# Redesigning a minibinder against an ArsR family protein

Our target is an ArsR family regulatory protein from Methanolobus halotolerans.

Target sequence: MLQLKPGGETLKNKSLMEVLFESEVRTESLILLKEKSKDMRTLSTQLGVQEQTLSPHLKLLQDYHLIGNHSDTYELTTIGMLLVEKFASLIDILDKAESRETMQVIQVTAKCLLQE

Starting binder: SSEDSRILKELEKRYRDALRELRARGLSRRELYRIVRKRIYEFYRFFREDMGLSDEEAAEKAVAALIKVFAEVQ

Computed backbone of the complex, before any changes:
């Protein structure tokens, strides 16, 4: 159940970690939208899920202000882009890690990413 | 607690095994992304629910655990 904040905004009952990582559909939607804005049909096709399955996930991402909807085209908000870029950066660093010295740099980088 | 420690070691083992399998086939960014998402969330839930840490502490420890095991597999 969402708690109501002063000013009438809907309070969130999921943490940001849950919104970002609990659902593969939500995480992948954000990553796809980092590439470019997309409509529901394009996202549904690229994710391999029905629109009715996708719709509540996109609504949750909107409720958390991570995506916006303009004329049925979804795009990342500024905050959504920042969070997705942090995750993508972690993946890039891990993907390119080849040595223990590189892994030490990754550990430092990961701490910086958490401190945002 | 000793049960918390056992659960954490099991989560680390599952992640380690997934990374070893991926490395044996050739590391791909797409597959790494999927493994990392799944395991970071599993670690986060463990620290939140089993150890009762705050949201921020659980997220921090989840990322740290993820990186630690990844380094061990290299």
């Amino acid at each position: 159940m969402l708690q109501l904040k002063p000013g009438g905004e809907t309070l969130k009952n999921k943490s940001l970690m849950e919104v970002l990582f609990e659902s593969e559909v939500r995480t992948e939607s954000l990553i796809l939208l980092k590439e470019k804005s997309k409509d529901m049909r394009t996202l549904s096709t690229q994710l391999g899920v029905q629109e009715q399955t996708l719709s509540p996930h996109l609504k949750l991402l909107q409720d958390y202000h991570l995506i916006g909807n303009h004329s049925d085209t979804y795009e990342l908000t500024t905050i959504g882009m920042l969070l997705v870029e942090k995750f993508a950066s972690l993946i890039d660093i891990l993907d390119k890690a080849e040595s223990r010295e590189t892994m030490q740099v990754i550990q430092v980088t990961a701490k910086c990413l958490l401190q945002e | 607690s000793s049960e918390d420690s056992r659960i954490l070691k099991e989560l680390e083992k599952r992640y380690r095994d997934a990374l070893r399998e991926l490395r044996a086939r050739g590391l791909s960014r797409r597959e790494l992304y999927r493994i990392v998402r799944k395991r970071i969330y599993e670690f986060y839930r463990f620290f939140r629910e089993d150890m009762g840490l705050s949201d921020e502490e659980a997220a921090e420890k989840a990322v740290a655990a993820l990186i630690k095991v990844f380094a061990e597999v290299q």

Every structure and outcome here is a computed prediction of the interface, with no experiment behind it.

## Design 1: L32→V

Applied to the starting binder, L32→V is predicted to be very detrimental to binding. From the binder's second helix, leucine reaches the target's L94 and D95. Valine touches I91 instead, and the binder's nearby L27 and R29 lose their contacts with D95 and I91, respectively. Valine is just as nonpolar, so its shorter, more tightly branched shape is the likely problem.

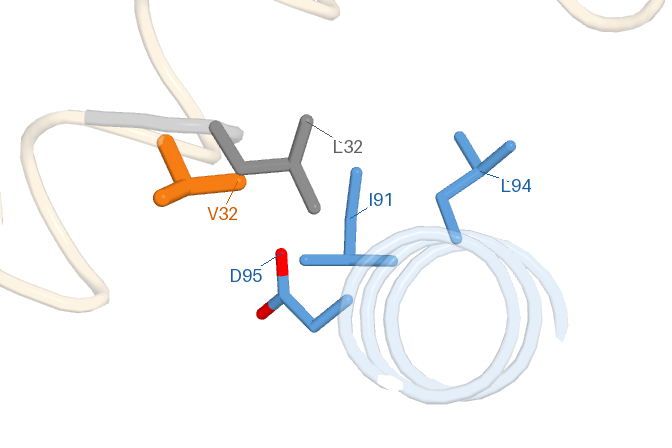
L32→V beside the target's I91, L94 and D95, with the old side chain gray, the new one orange and target residues blue. In every panel, a dashed line is a polar contact in that particular model; only those that persist from model to model count as bonds in the text.

## Design 2: I40→E and V63→A

With I40→E and V63→A in place, predicted binding falls sharply. I40, in the second helix, lies against the target's M17 and F21, while V63, in the third, meets A110 and L114. The variant cannot be placed reliably on the target. Burying a charge and shrinking a nonpolar side chain could each be costly, and we cannot separate them here.

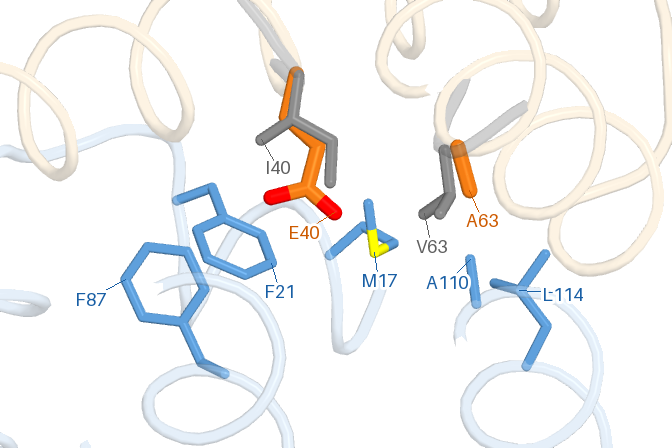
I40→E and V63→A laid onto the earlier pose, near the target's M17, F21, A110 and L114.

## Design 3: R29→E

Following R29→E, we expect the target to be bound far worse than by the best design so far. The arginine rests against the target's I91 and forms a salt bridge with D92. Glutamate leaves no dependable binding mode, plausibly because it turns that attraction into repulsion.

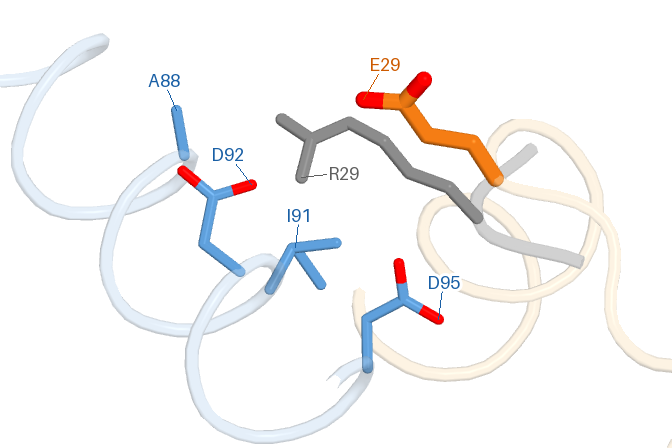
R29→E laid onto the earlier pose, near the target's I91, D92 and D95.

## Design 4: R37→K

Once R37→K is made, the modelled interaction is severely undermined. R37 donates a hydrogen bond to the backbone of the target's F21 and lies along F21, E24 and T27. With lysine, the binder's position becomes uncertain. The charge is unchanged, which suggests that arginine's reach and flat, hydrogen-bonding guanidinium group matter here.

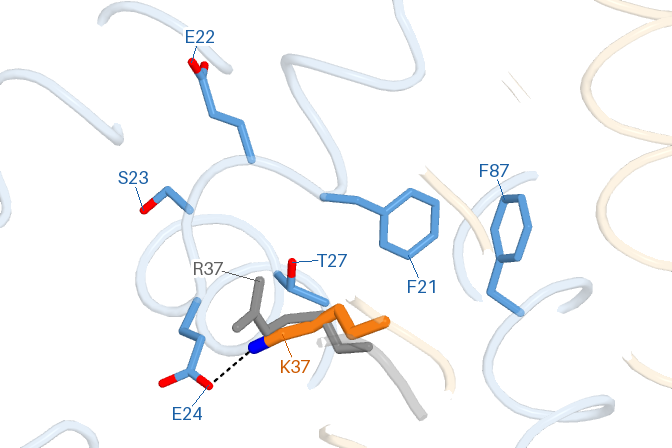
R37→K with the target's F21, E24 and T27.

## Design 5: Y33→K

The short version for Y33→K: much worse predicted binding. The tyrosine covers a nonpolar patch formed by the target's I31, F87 and I91, and the lysine variant has no trustworthy pose. Perhaps a slender, flexible lysine cannot stand in for a broad, flat group on this surface.

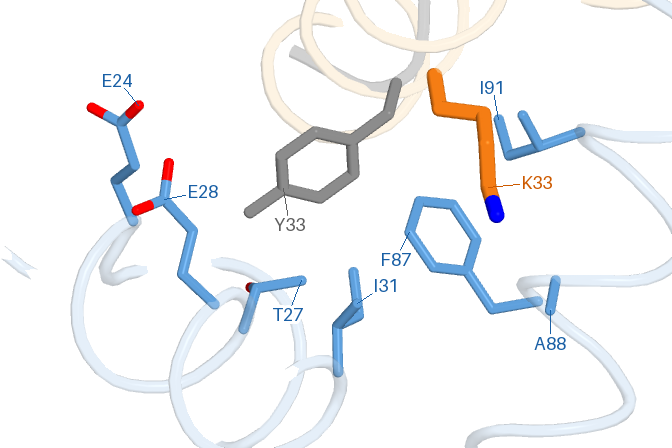
Y33→K laid onto the earlier pose, near the target's I31, F87 and I91.

## Design 6: Y41→H

Next comes Y41→H, whose computed binding is on par with the best design so far. Tyrosine touches the target's E18, F21 and E22, and histidine keeps F21 and E22. Elsewhere on the binder, R37 gains a hydrogen bond to the target's E22 backbone, but I40 loses M17, and E49 comes close to the target's like-charged E18. These shifts may cancel out, and we keep tyrosine.

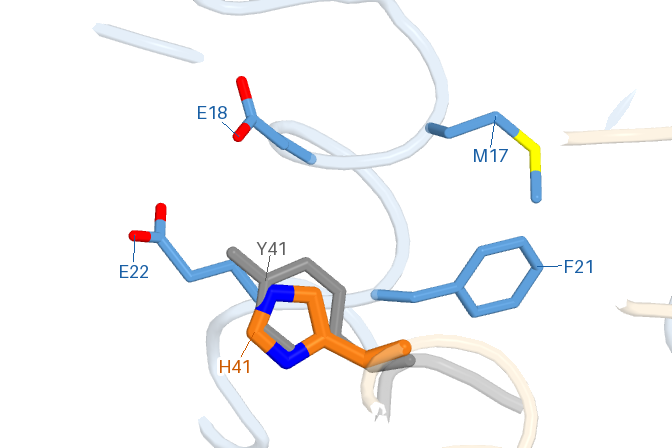
Y41→H beside the target's E18, F21 and E22.

## Design 7: R37→T

R37→T is predicted to be highly damaging to binding. As with lysine, no reliable complex emerges. Threonine is probably too short to reach the target's F21 backbone or lie along E24 and T27, so both replacements point to a need for arginine itself.

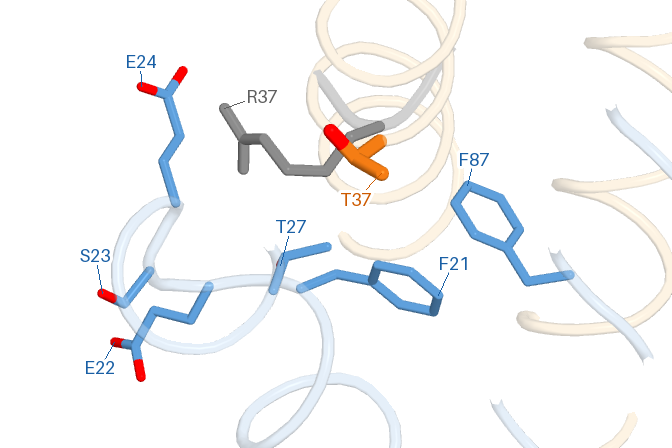
R37→T with the target's F21, E24 and T27.

## Design 8: L32→R

With L32→R in place, predicted binding falls. Arginine forms a salt bridge with the target's D95 but gives up L94. The binder's R29 also loses the target's I91, and its Y33 loses F87. Apparently the new charge pair does not repay the disturbed packing, and leucine fits better than either replacement.

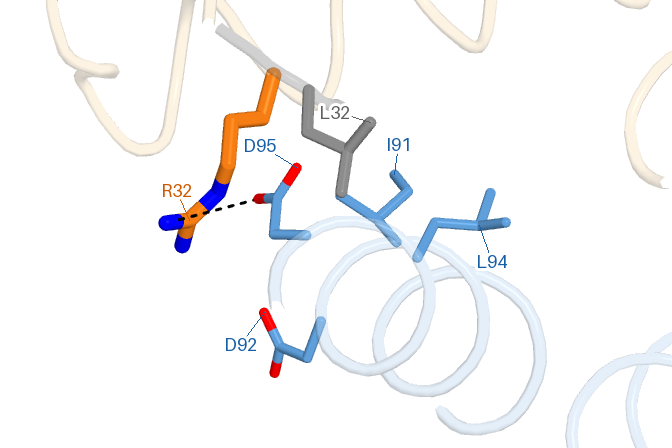
L32→R beside the target's I91, L94 and D95.

## Design 9: D55→S and I67→Y

Following D55→S and I67→Y, the target is expected to be bound much more weakly. Both sit in the binder's third helix, where D55 only grazes the target's S15 and M17, and I67 nestles against I106, Q107 and A110. The variant's placement is unresolved. A bulky tyrosine may crowd that surface, but neither mutation is tested alone.

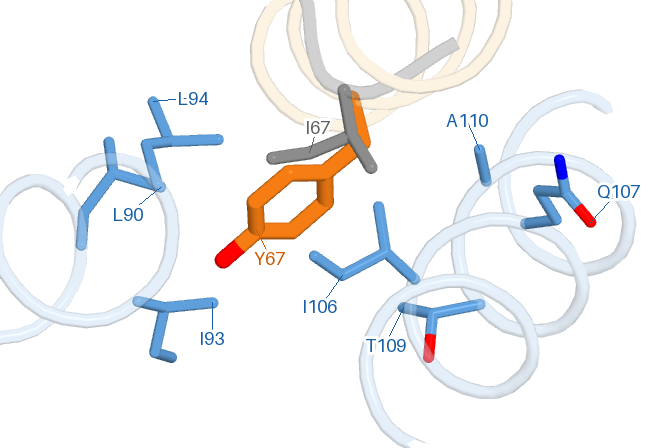
I67→Y near the target's L94, I106, Q107 and A110.

## Design 10: R34→H

Once R34→H is made, the predicted interaction is weakened. The arginine merely brushes the target's E24 and E28, whereas histidine hydrogen-bonds to E24. However, the binder's V36 loses the target's F87, and its R37 no longer packs against F21. Those losses, or having less positive charge near the glutamates, may outweigh the new bond.

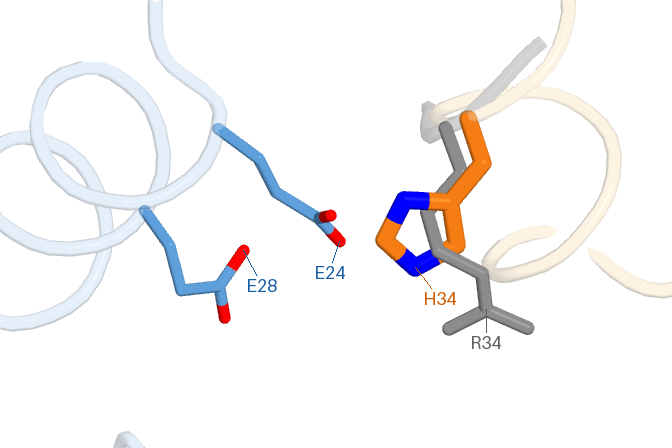
R34→H beside the target's E24 and E28.

## Design 11: F70→Q

For F70→Q, the forecast is better binding. Near the end of the third helix, phenylalanine contacts the target's L94 and M103. Glutamine gives up M103, stays against L94 and hydrogen-bonds to its backbone. The binder's R29 gains a hydrogen bond to the target's A88 backbone, although L27 loses D95 and L32 loses L94. An amide seems to suit this spot, where the target's helix ends and backbone groups become accessible. This is now the best design so far.

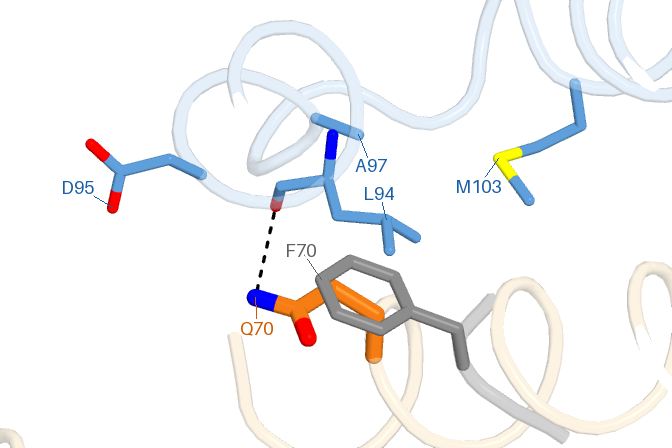
F70→Q with the target's L94, D95, A97 and M103.

## Design 12: E60→R

We turn to E60→R, whose predicted binding matches the best design so far. In the third helix, glutamate only skims the target's K111, and arginine finds no lasting partner. The binder's V63 loses the target's L114, and its I67 loses Q107, at no evident cost. The position looks peripheral, and E60 stays.

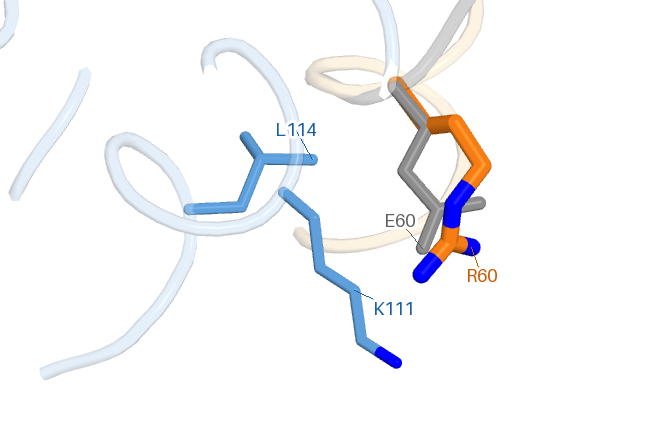
E60→R near the target's K111 and L114.

## Design 13: R23→K and Q74→N

Together, R23→K and Q74→N are predicted to benefit binding. Position 23, in the first helix, makes no persistent target contact with either side chain. At the binder's tip, Q74 has only a glancing contact with the target's E98, while asparagine sits against A97 and hydrogen-bonds to its backbone. The binder's Q70, meanwhile, loses its hydrogen bond to L94. The contacts point toward N74, but we cannot credit it alone, and we carry both mutations forward.

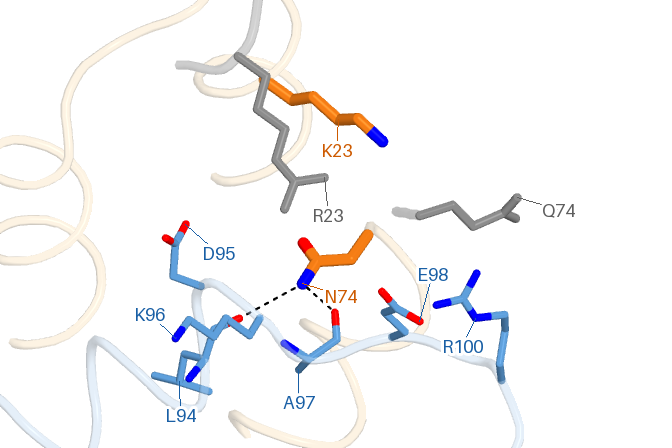
R23→K and Q74→N, with the target's L94, A97 and E98.

## Design 14: Y33→R

With Y33→R in place, predicted binding rises. Tyrosine at this stage touches the target's I31, F87, A88 and I91. Arginine keeps all but A88 and adds a salt bridge to E28. Why might it help where lysine hurt? Its longer side chain and flat tip may both cover the patch and reach the acid, although lysine was tried in an earlier version of the binder. R33 joins the best design so far.

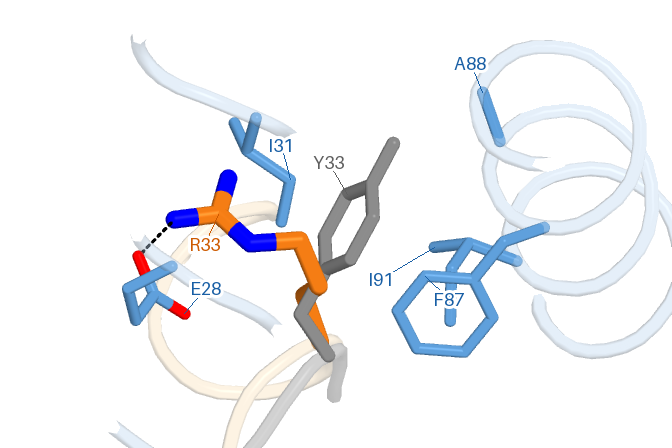
Y33→R with the target's E28, I31, F87 and I91.

## Design 15: E60→R

Following E60→R in this updated binder, the target is predicted to be bound about as well as before. Glutamate now touches the target's A110, while arginine again holds no regular contact. Farther along, the binder's N74 picks up packing against the target's A97. Charge at position 60 seems to matter little, and we retain glutamate.

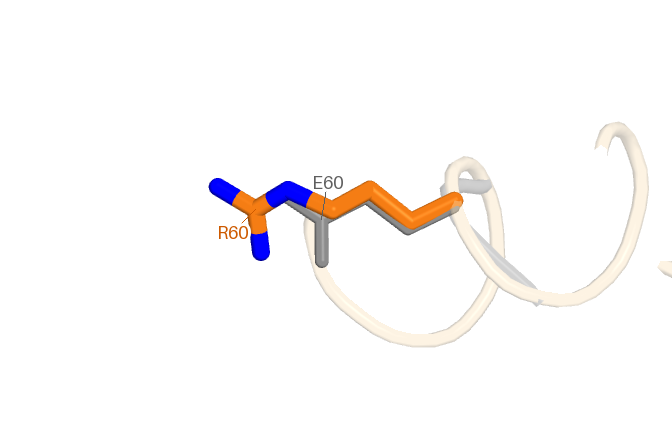
E60→R with the old binder laid onto the new pose and no target residue close enough to draw.

## Design 16: Q70→V

Once Q70→V is made, the modelled interaction is undermined. Glutamine lies against the target's L94 and A97, and valine reaches only L94. Since phenylalanine also fares worse than glutamine, this position appears to prefer a flexible side chain with a polar end.

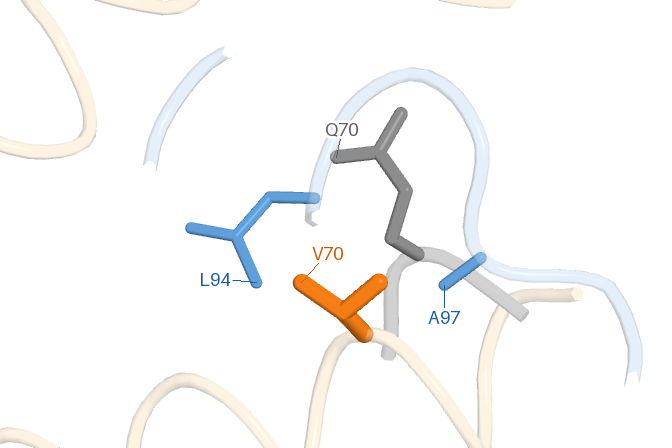
Q70→V beside the target's L94 and A97.

## Design 17: I67→L

The short version for I67→L: no predicted change to speak of. Isoleucine now contacts the target's L94 and I106, and leucine keeps only L94. A nonpolar side chain of similar size seems sufficient, and isoleucine remains.

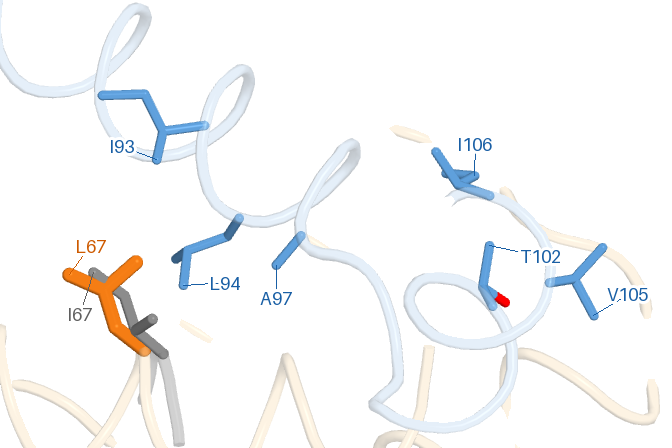
I67→L near the target's L94 and I106.

## Design 18: A71→I

Here the variant is A71→I, and its computed binding is level with the best design so far. At the end of the third helix, alanine touches the target's loop residues A97 and E98. Isoleucine has no sustained contact, and the binder's R37 loses the target's S23. The contacts do not explain why these losses cost so little. We keep alanine.

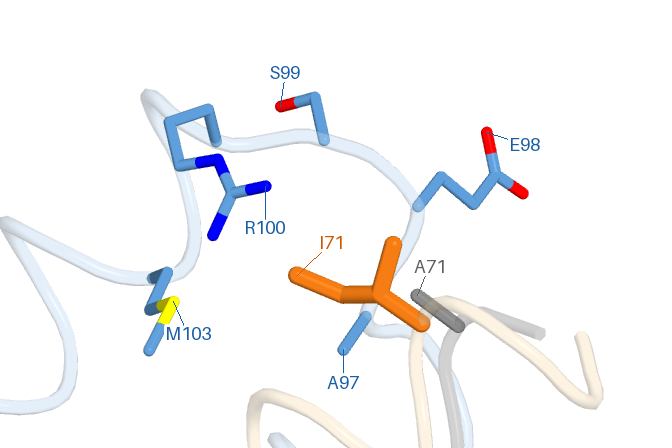
A71→I near the target's A97, E98 and M103.

## The final design

The best design overall carries R23→K, Y33→R, F70→Q and Q74→N. It is predicted to bind far better than the starting binder, with a confidently modelled interface.

Final binder: SSEDSRILKELEKRYRDALRELKARGLSRRELRRIVRKRIYEFYRFFREDMGLSDEEAAEKAVAALIKVQAEVN

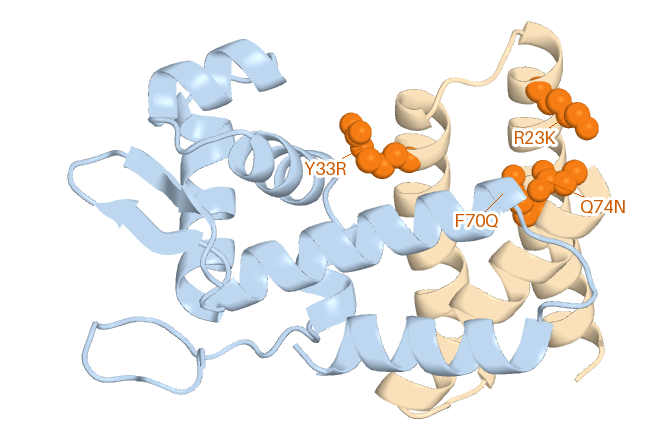
The final complex, with the target pale blue, the binder pale orange and the side chains that differ from the start as orange spheres.

## What this target wants from a binder

The predictions favor a nonpolar center bordered by arginines. In the second helix, the binder's L32, V36 and I40 cover the target's M17, F21, F87, I91 and L94, with Y41 and Y44 alongside. The binder's R29, R33 and R34 pair with the target's D92, E28 and E24, respectively, while R37 bonds to the F21 backbone.

In the third helix, the models favor compact nonpolar side chains, with the binder's V63 and I67 facing the target's L94, I106 and A110. They favor amides near the tip: Q70 lies against the target's L94 and A97, and N74, introduced together with K23, bonds to the backbone of L94, D95 and A97. Binder positions 41, 60, 67 and 71 tolerate the single mutations tried.

The predictions argue against reversing the charge at binder position 29, shortening or charging L32, using lysine at 33, replacing R34 or R37, and putting a nonpolar residue at 70. They also disfavor I40→E with V63→A and D55→S with I67→Y, though only as pairs. Above all, they favor new polar contacts that leave the nonpolar center well covered.